Client: My target is a DUF3253 domain-containing protein from Actinomycetota: MQPVDTALEVAILELLAGRARDASICPSEAARHVGGETWRALMEPARMAARRLVERGEVQITQAGRVVDPSRAKGPIRVRRSRR

The starting minibinder is: MSLDELTDALVDRIFQEWDEMSGEPYKNPKKRRRVRRLFKRVIREALERLAAAGRLTPATLDRIVDAGFDFLYELDRGASYAAGKANILEAVR

Consultant: All the structures and binding changes we discuss are computed predictions, not laboratory measurements.

Client: If the binder carries Glu17Ala and Asp62Glu, does predicted binding suffer?

Consultant: Yes, it does. In the starting design, Glu17 on helix 1 rests against target Cys26 and forms a salt bridge with Arg78, though it lies near the like-charged Glu29. Asp62 on helix 3 pairs with target Arg19. Alanine cannot bridge, and glutamate's extra length may misplace the charge, but the variant has no reliable pose to inspect. The starting design remains the current lead.

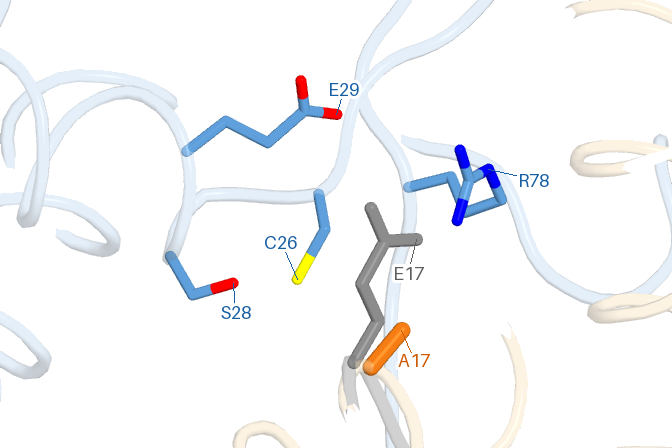
Glu17Ala on the lead's pose near target Cys26, Glu29 and Arg78, with the old side chain gray, the new one orange and target residues blue. In every panel, a dashed line is a polar contact in that particular model; the discussion ignores those that don't recur across predictions.

Client: What's the binding verdict on Phe69Trp with Arg77Glu?

Consultant: Unfavorable: much weaker predicted binding. Binder Phe69 lies against target Pro76 and Arg78, while Arg77, in a binder loop, hydrogen-bonds to the backbone of target Lys74. Tryptophan may be too bulky, and glutamate cannot donate that bond. No dependable pose emerges.

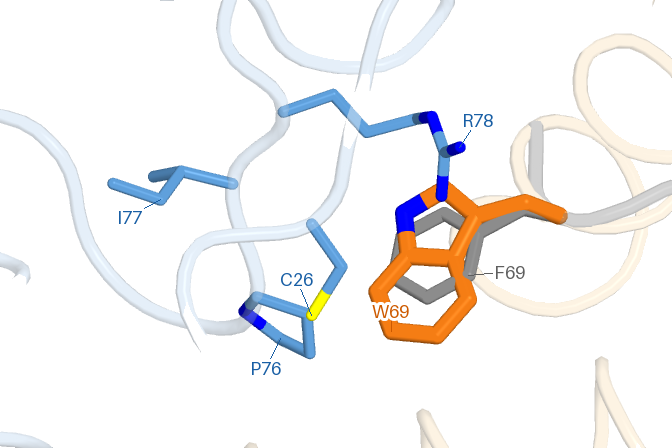
Phe69Trp on the lead's pose, beside target Pro76 and Arg78.

Client: Is Asp66His with Arg77His beneficial, detrimental or neutral?

Consultant: Strongly detrimental in the prediction. Asp66, on binder helix 3, hydrogen-bonds to the side chain and backbone of target Ser24 and pairs with Arg78. Histidine lacks that negative charge, and at binder position 77 it may fall short of the target backbone. The placement is too uncertain to check either idea.

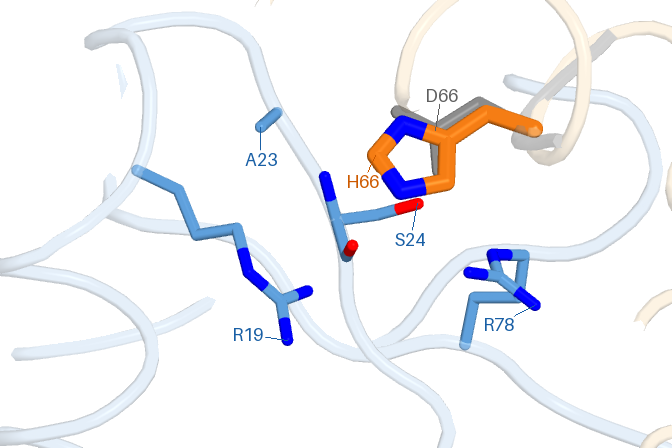
Asp66His on the lead's pose, near target Ser24 and Arg78.

Client: Gain, loss or no change from Tyr73His and Glu74Asp?

Consultant: A large predicted loss. Binder Tyr73 hydrogen-bonds to target Gln63 and covers Ala64 and Pro76. Binder Glu74 touches target Ala64 and bridges to Arg66. Both replacements are shorter, so this end of helix 3 may no longer reach its partners, although the new contacts are unresolved.

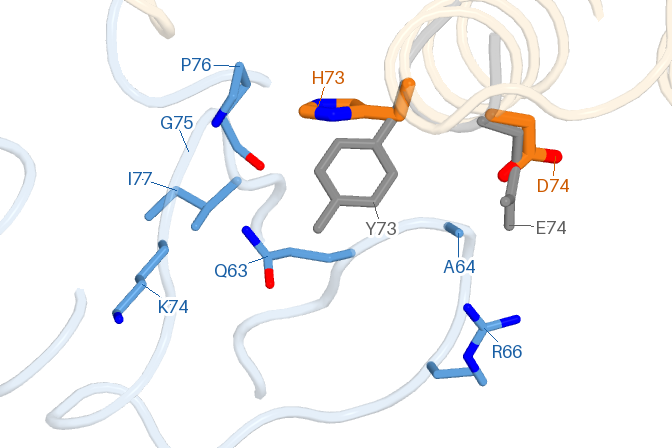
Tyr73His and Glu74Asp on the lead's pose, by target Gln63, Ala64, Arg66 and Pro76.

Client: Would Glu17Ala with Arg77His hurt binding?

Consultant: Yes, predicted binding suffers badly, with no convincing pose. The pair gives up the salt bridge to target Arg78 and may lose the bond to the target's Lys74 backbone. Each substitution has appeared in another weaker design, but never alone, so their shares are unknown.

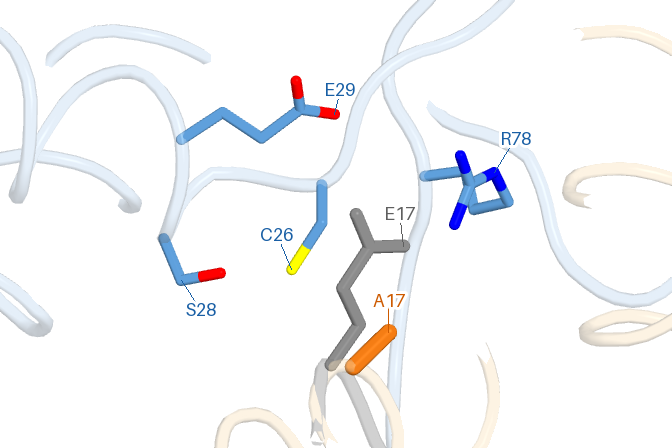
Glu17Ala on the lead's pose, facing target Cys26, Glu29 and Arg78.

Client: What's the verdict on Asp70Ile and Arg77Tyr?

Consultant: Unfavorable: binding is expected to be far weaker. Binder Asp70 sits against target Ala64, which might seem to suit isoleucine. However, branching could crowd that spot, and tyrosine may not reproduce arginine's bond to target Lys74. The model cannot place this variant reliably.

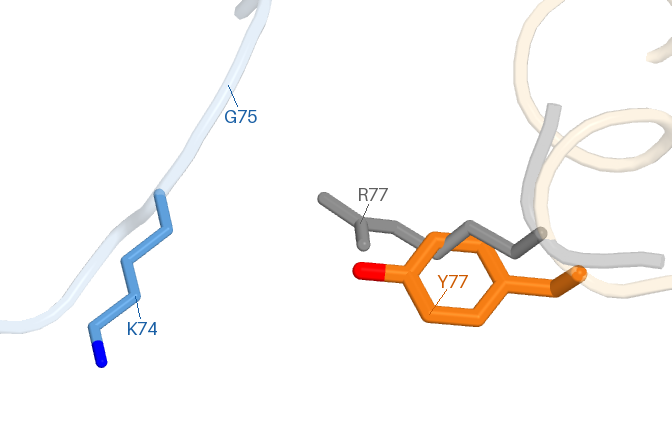
Arg77Tyr on the lead's pose, next to target Lys74 and Gly75.

Client: Which label fits Gln16Lys with Met21Ile?

Consultant: Detrimental, by a wide predicted margin. On binder helix 1, Gln16 only grazes target Arg32, whereas Met21 nestles among Cys26, Pro27, Arg47 and Pro76. Lysine brings positive charge near an arginine, and branched isoleucine may fit poorly where flexible methionine lies. No trustworthy pose settles which matters.

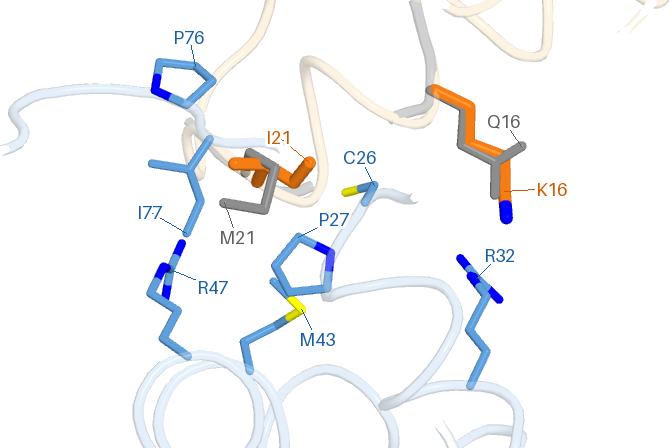
Met21Ile and Gln16Lys on the lead's pose, among target Cys26, Pro27, Arg32, Arg47 and Pro76.

Client: Do Gln16Asp and Asp62Ser bring a gain, a loss or no change?

Consultant: A large computed loss, with the binder's position left uncertain. Serine cannot keep Asp62's salt bridge to target Arg19. Aspartate at binder position 16 could in principle attract target Arg32, but any such benefit fails to rescue the pair.

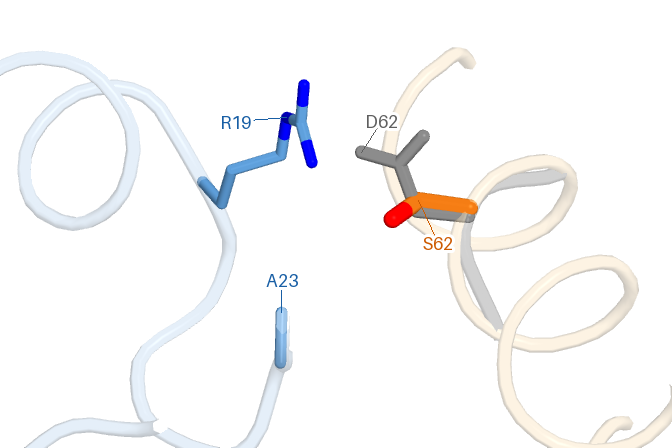
Asp62Ser on the lead's pose, near target Arg19 and Ala23.

Client: If we make Asp66Gln and Arg77Glu, does binding suffer?

Consultant: Yes, severely, according to the prediction, and no clear pose results. Glutamine can hydrogen-bond but has no charge to pair with target Arg78. Reversing the charge at binder position 77 also removes the donor for the target's Lys74 backbone, so either substitution could be responsible.

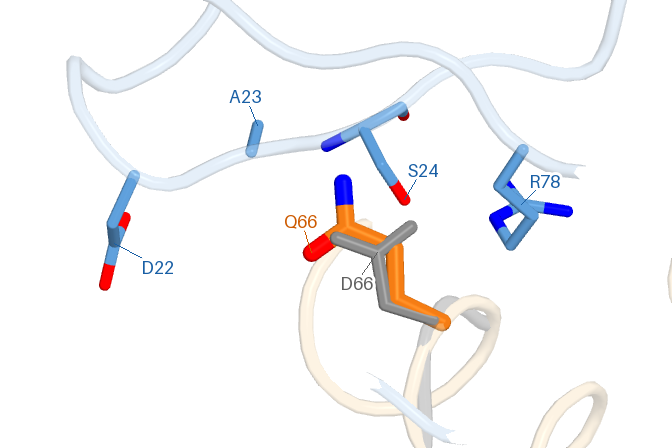
Asp66Gln on the lead's pose, beside target Ser24 and Arg78.

Client: What's the verdict on Ala9Arg with Glu17Gln?

Consultant: Favorable: much stronger predicted binding, making this the current lead. Binder Gln17 still rests on target Cys26 and now hydrogen-bonds to both Glu29 and Arg78. An amide can donate to the acid and accept from the arginine, plausibly relieving glutamate's repulsion from Glu29. Binder Phe69 also gains contact with target Cys26. Position 9 has no persistent target contact before or after, though an indirect contribution remains possible.

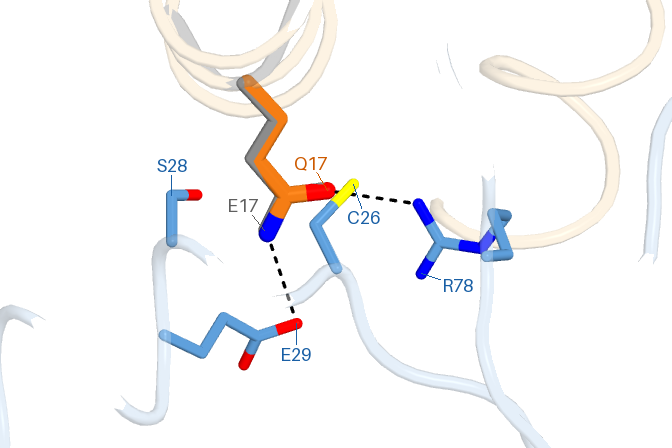
Glu17Gln with target Cys26, Glu29 and Arg78.

Client: How would you label Asp66Glu with Asp76Pro?

Consultant: Beneficial in the prediction, so this becomes the current lead. Binder Glu66 keeps the bond to the target's Ser24 backbone and lies against Ala23 and Ser24, but loses the Arg78 salt bridge. Binder Arg63 gains a bridge to target Asp22, while binder Met21 and Phe69 lose touch with target Met43 and Cys26, respectively. These trades don't clearly explain the gain. Binder position 76 stays off the target, though proline might stiffen its loop.

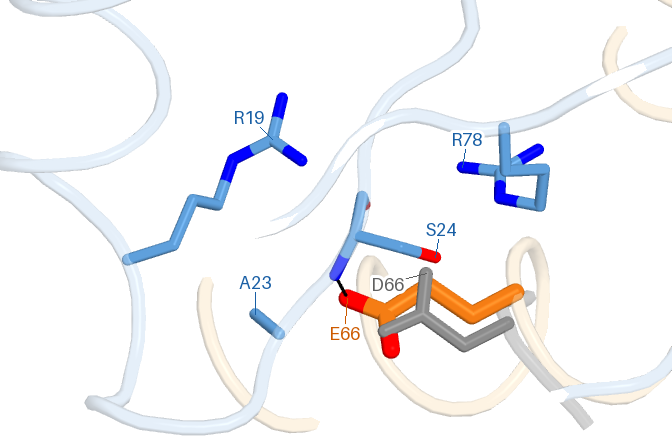
Asp66Glu with target Ala23, Ser24 and Arg78.

Client: Gain, loss or no change from Met21Gln and Glu66Asp?

Consultant: A predicted gain, and we take it as the current lead. Binder Gln21 keeps methionine's packing against target Cys26, Pro27 and Pro76, and adds a hydrogen bond to the Ile77 backbone. Returning to Asp66 restores the bond to the target's Ser24 side chain and the bridge to Arg78. Both substitutions add polar contacts, so either may help.

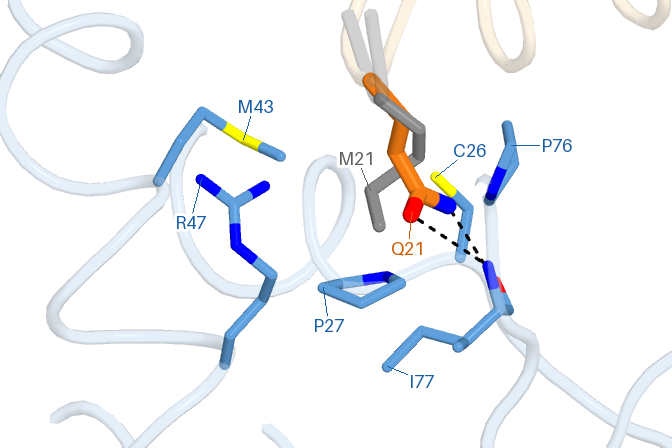
Met21Gln among target Cys26, Pro27, Pro76 and Ile77.

Client: Would binding suffer with Gln17Met and Gln21Thr?

Consultant: Yes, predicted binding drops sharply. The binder adopts another pose, with Met17 against target Trp39 and Thr21 against Arg40. The glutamines' hydrogen bonds to target Glu29, Arg78 and Ile77 disappear, suggesting that these amides help hold helix 1 in position.

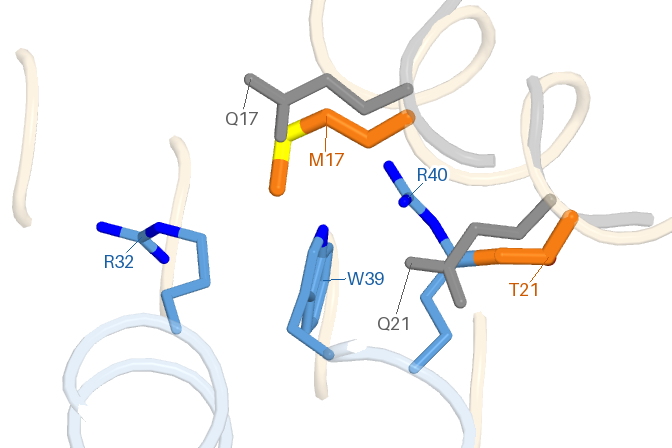
Gln21Thr and Gln17Met near target Trp39 and Arg40, with the lead overlaid on the variant's pose.

Client: And the verdict on Gln17Met with Glu20Tyr?

Consultant: Unfavorable: far weaker modelled binding. In the current lead, binder Glu20 hydrogen-bonds to target Ser28, leans on Trp39 and pairs with Arg32. Here the binder shifts, Tyr20 bonds to target Glu37, and Met17 merely brushes Trp39. Losing both the charge and the amide probably unseats helix 1.

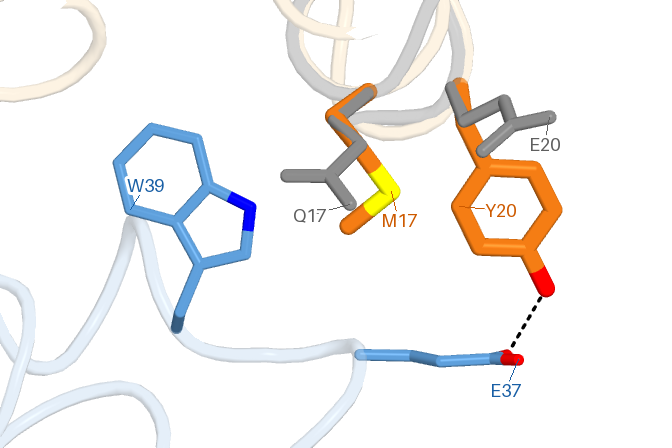
Glu20Tyr and Gln17Met near target Glu37 and Trp39, with the lead overlaid on the variant's pose.

Client: Beneficial, detrimental or neutral for Glu20Leu and Asp70Tyr?

Consultant: Highly detrimental, the model predicts, and it finds no credible pose. Leucine might pack against target Trp39 but cannot replace Glu20's polar links to Ser28 and Arg32. Tyrosine may also be too large for Asp70's place beside target Ala64.

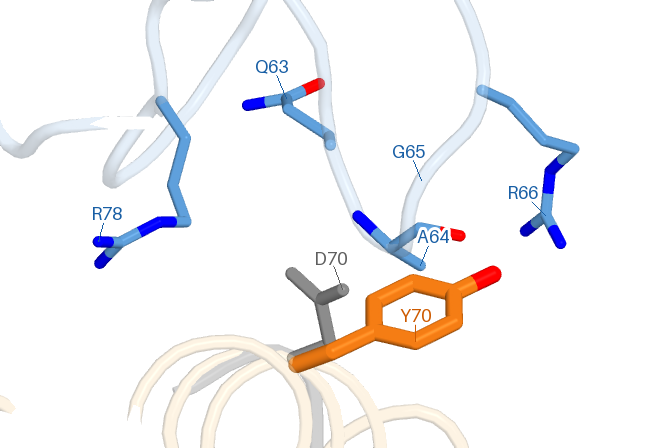
Asp70Tyr on the lead's pose, by target Gln63, Ala64 and Arg66.

Client: Is Glu20Arg with Gln21Lys a gain, a loss or no change?

Consultant: A steep predicted loss. The binder moves, leaving Arg20 just skimming target Arg40 and Lys21 without a lasting partner. The bridge to target Arg32 and the bond to Ile77 are gone. Added positive charge probably suits this arginine-rich surface poorly.

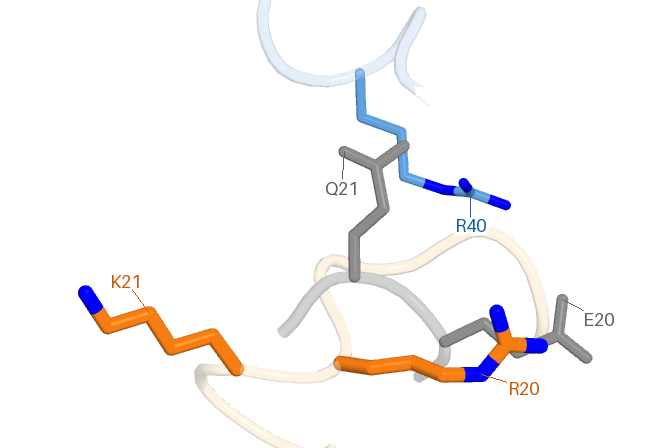
Gln21Lys and Glu20Arg near target Arg40, with the lead overlaid on the variant's pose.

Client: If we introduce Arg13Glu and Phe69Met, does binding suffer?

Consultant: Yes, it is predicted to weaken. Glu13 removes the binder's like-charge encounter with target Arg19 but finds no steady partner. Met69 keeps contact with target Arg78 and loses Pro76, while binder Asp66 trades a hydrogen bond to target Ser24 for packing. Losing the ring may outweigh any charge relief, though the substitutions aren't separated.

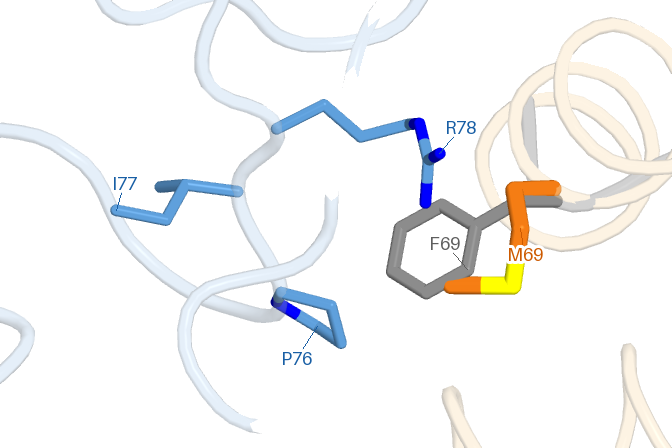
Phe69Met beside target Pro76, Ile77 and Arg78.

Client: What's the verdict on Leu61Ala and Lys85Arg?

Consultant: Indifferent: no real change in predicted binding. These positions, on binder helices 3 and 4, make no sustained target contact before or after, which probably explains the tolerance. The current lead stays.

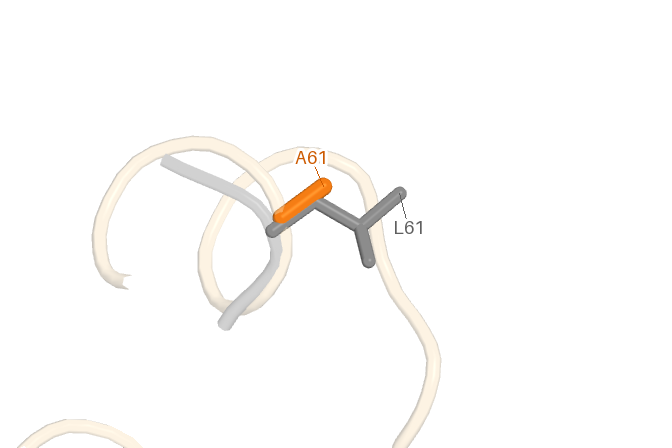
Leu61Ala, with no target residue close enough to show.

Client: Which label goes to Ser22Gln with Asp66Tyr?

Consultant: Detrimental, with a large predicted drop. In the current lead, binder loop residue Ser22 touches target Pro76. The variant binds in another modelled orientation, with Gln22 scarcely reaching target Arg40 and Tyr66 lying across Ser28, Glu29 and Arg32. Tyrosine forfeits the links to target Ser24 and Arg78, and both larger side chains may crowd the original fit.

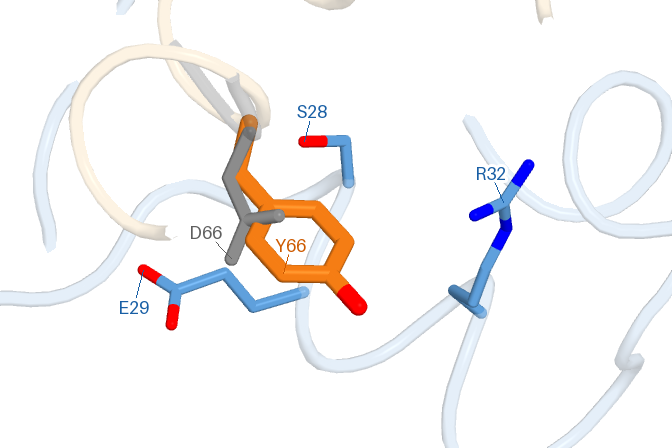
Asp66Tyr near target Ser28, Glu29 and Arg32, with the lead overlaid on the variant's pose.

Client: Which design is best overall?

Consultant: The one produced by Met21Gln and Glu66Asp. Relative to the start, it carries Ala9Arg, Glu17Gln, Met21Gln and Asp76Pro, with a confidently modelled interface and much stronger predicted binding.

Its sequence is: MSLDELTDRLVDRIFQQWDEQSGEPYKNPKKRRRVRRLFKRVIREALERLAAAGRLTPATLDRIVDAGFDFLYELPRGASYAAGKANILEAVR

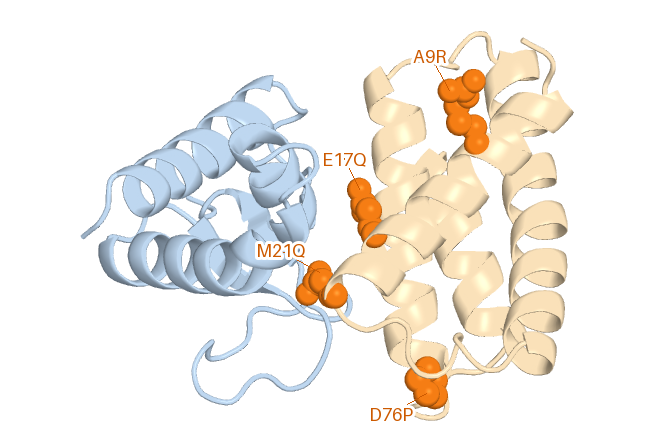
The final complex, with the target pale blue, the binder pale orange and side chains that differ from the start as orange spheres.

Client: So what does this target want from a binder?

Consultant: The predictions favor precisely placed polar groups on helices 1 and 3, although the paired substitutions make individual preferences tentative. On binder helix 1, they favor glutamine at 17, between target Glu29 and Arg78, and glutamine at 21, which packs while bonding to the target's Ile77 backbone. Binder position 20 suits glutamate, facing target Ser28 and Arg32.

On helix 3, the favored design matches charges: binder Asp62 with target Arg19, binder Arg63 with target Asp22, binder Asp66 with target Arg78, and binder Glu74 with target Arg66. Glutamate at 66 also appears in an improved design, but aspartate makes the fuller polar network. Binder rings supply packing, with Trp18 and Phe69 on target Pro76, and Tyr73 on target Gln63 and Ala64.

The predictions argue against removing the acids at binder positions 20, 62 and 66, putting nonpolar residues at 17, adding positive charge at 20 and 21, or shortening 73 and 74. Every design replacing binder Arg77 also fares poorly, although its target contact is absent from the final model, so keeping it is the cautious choice.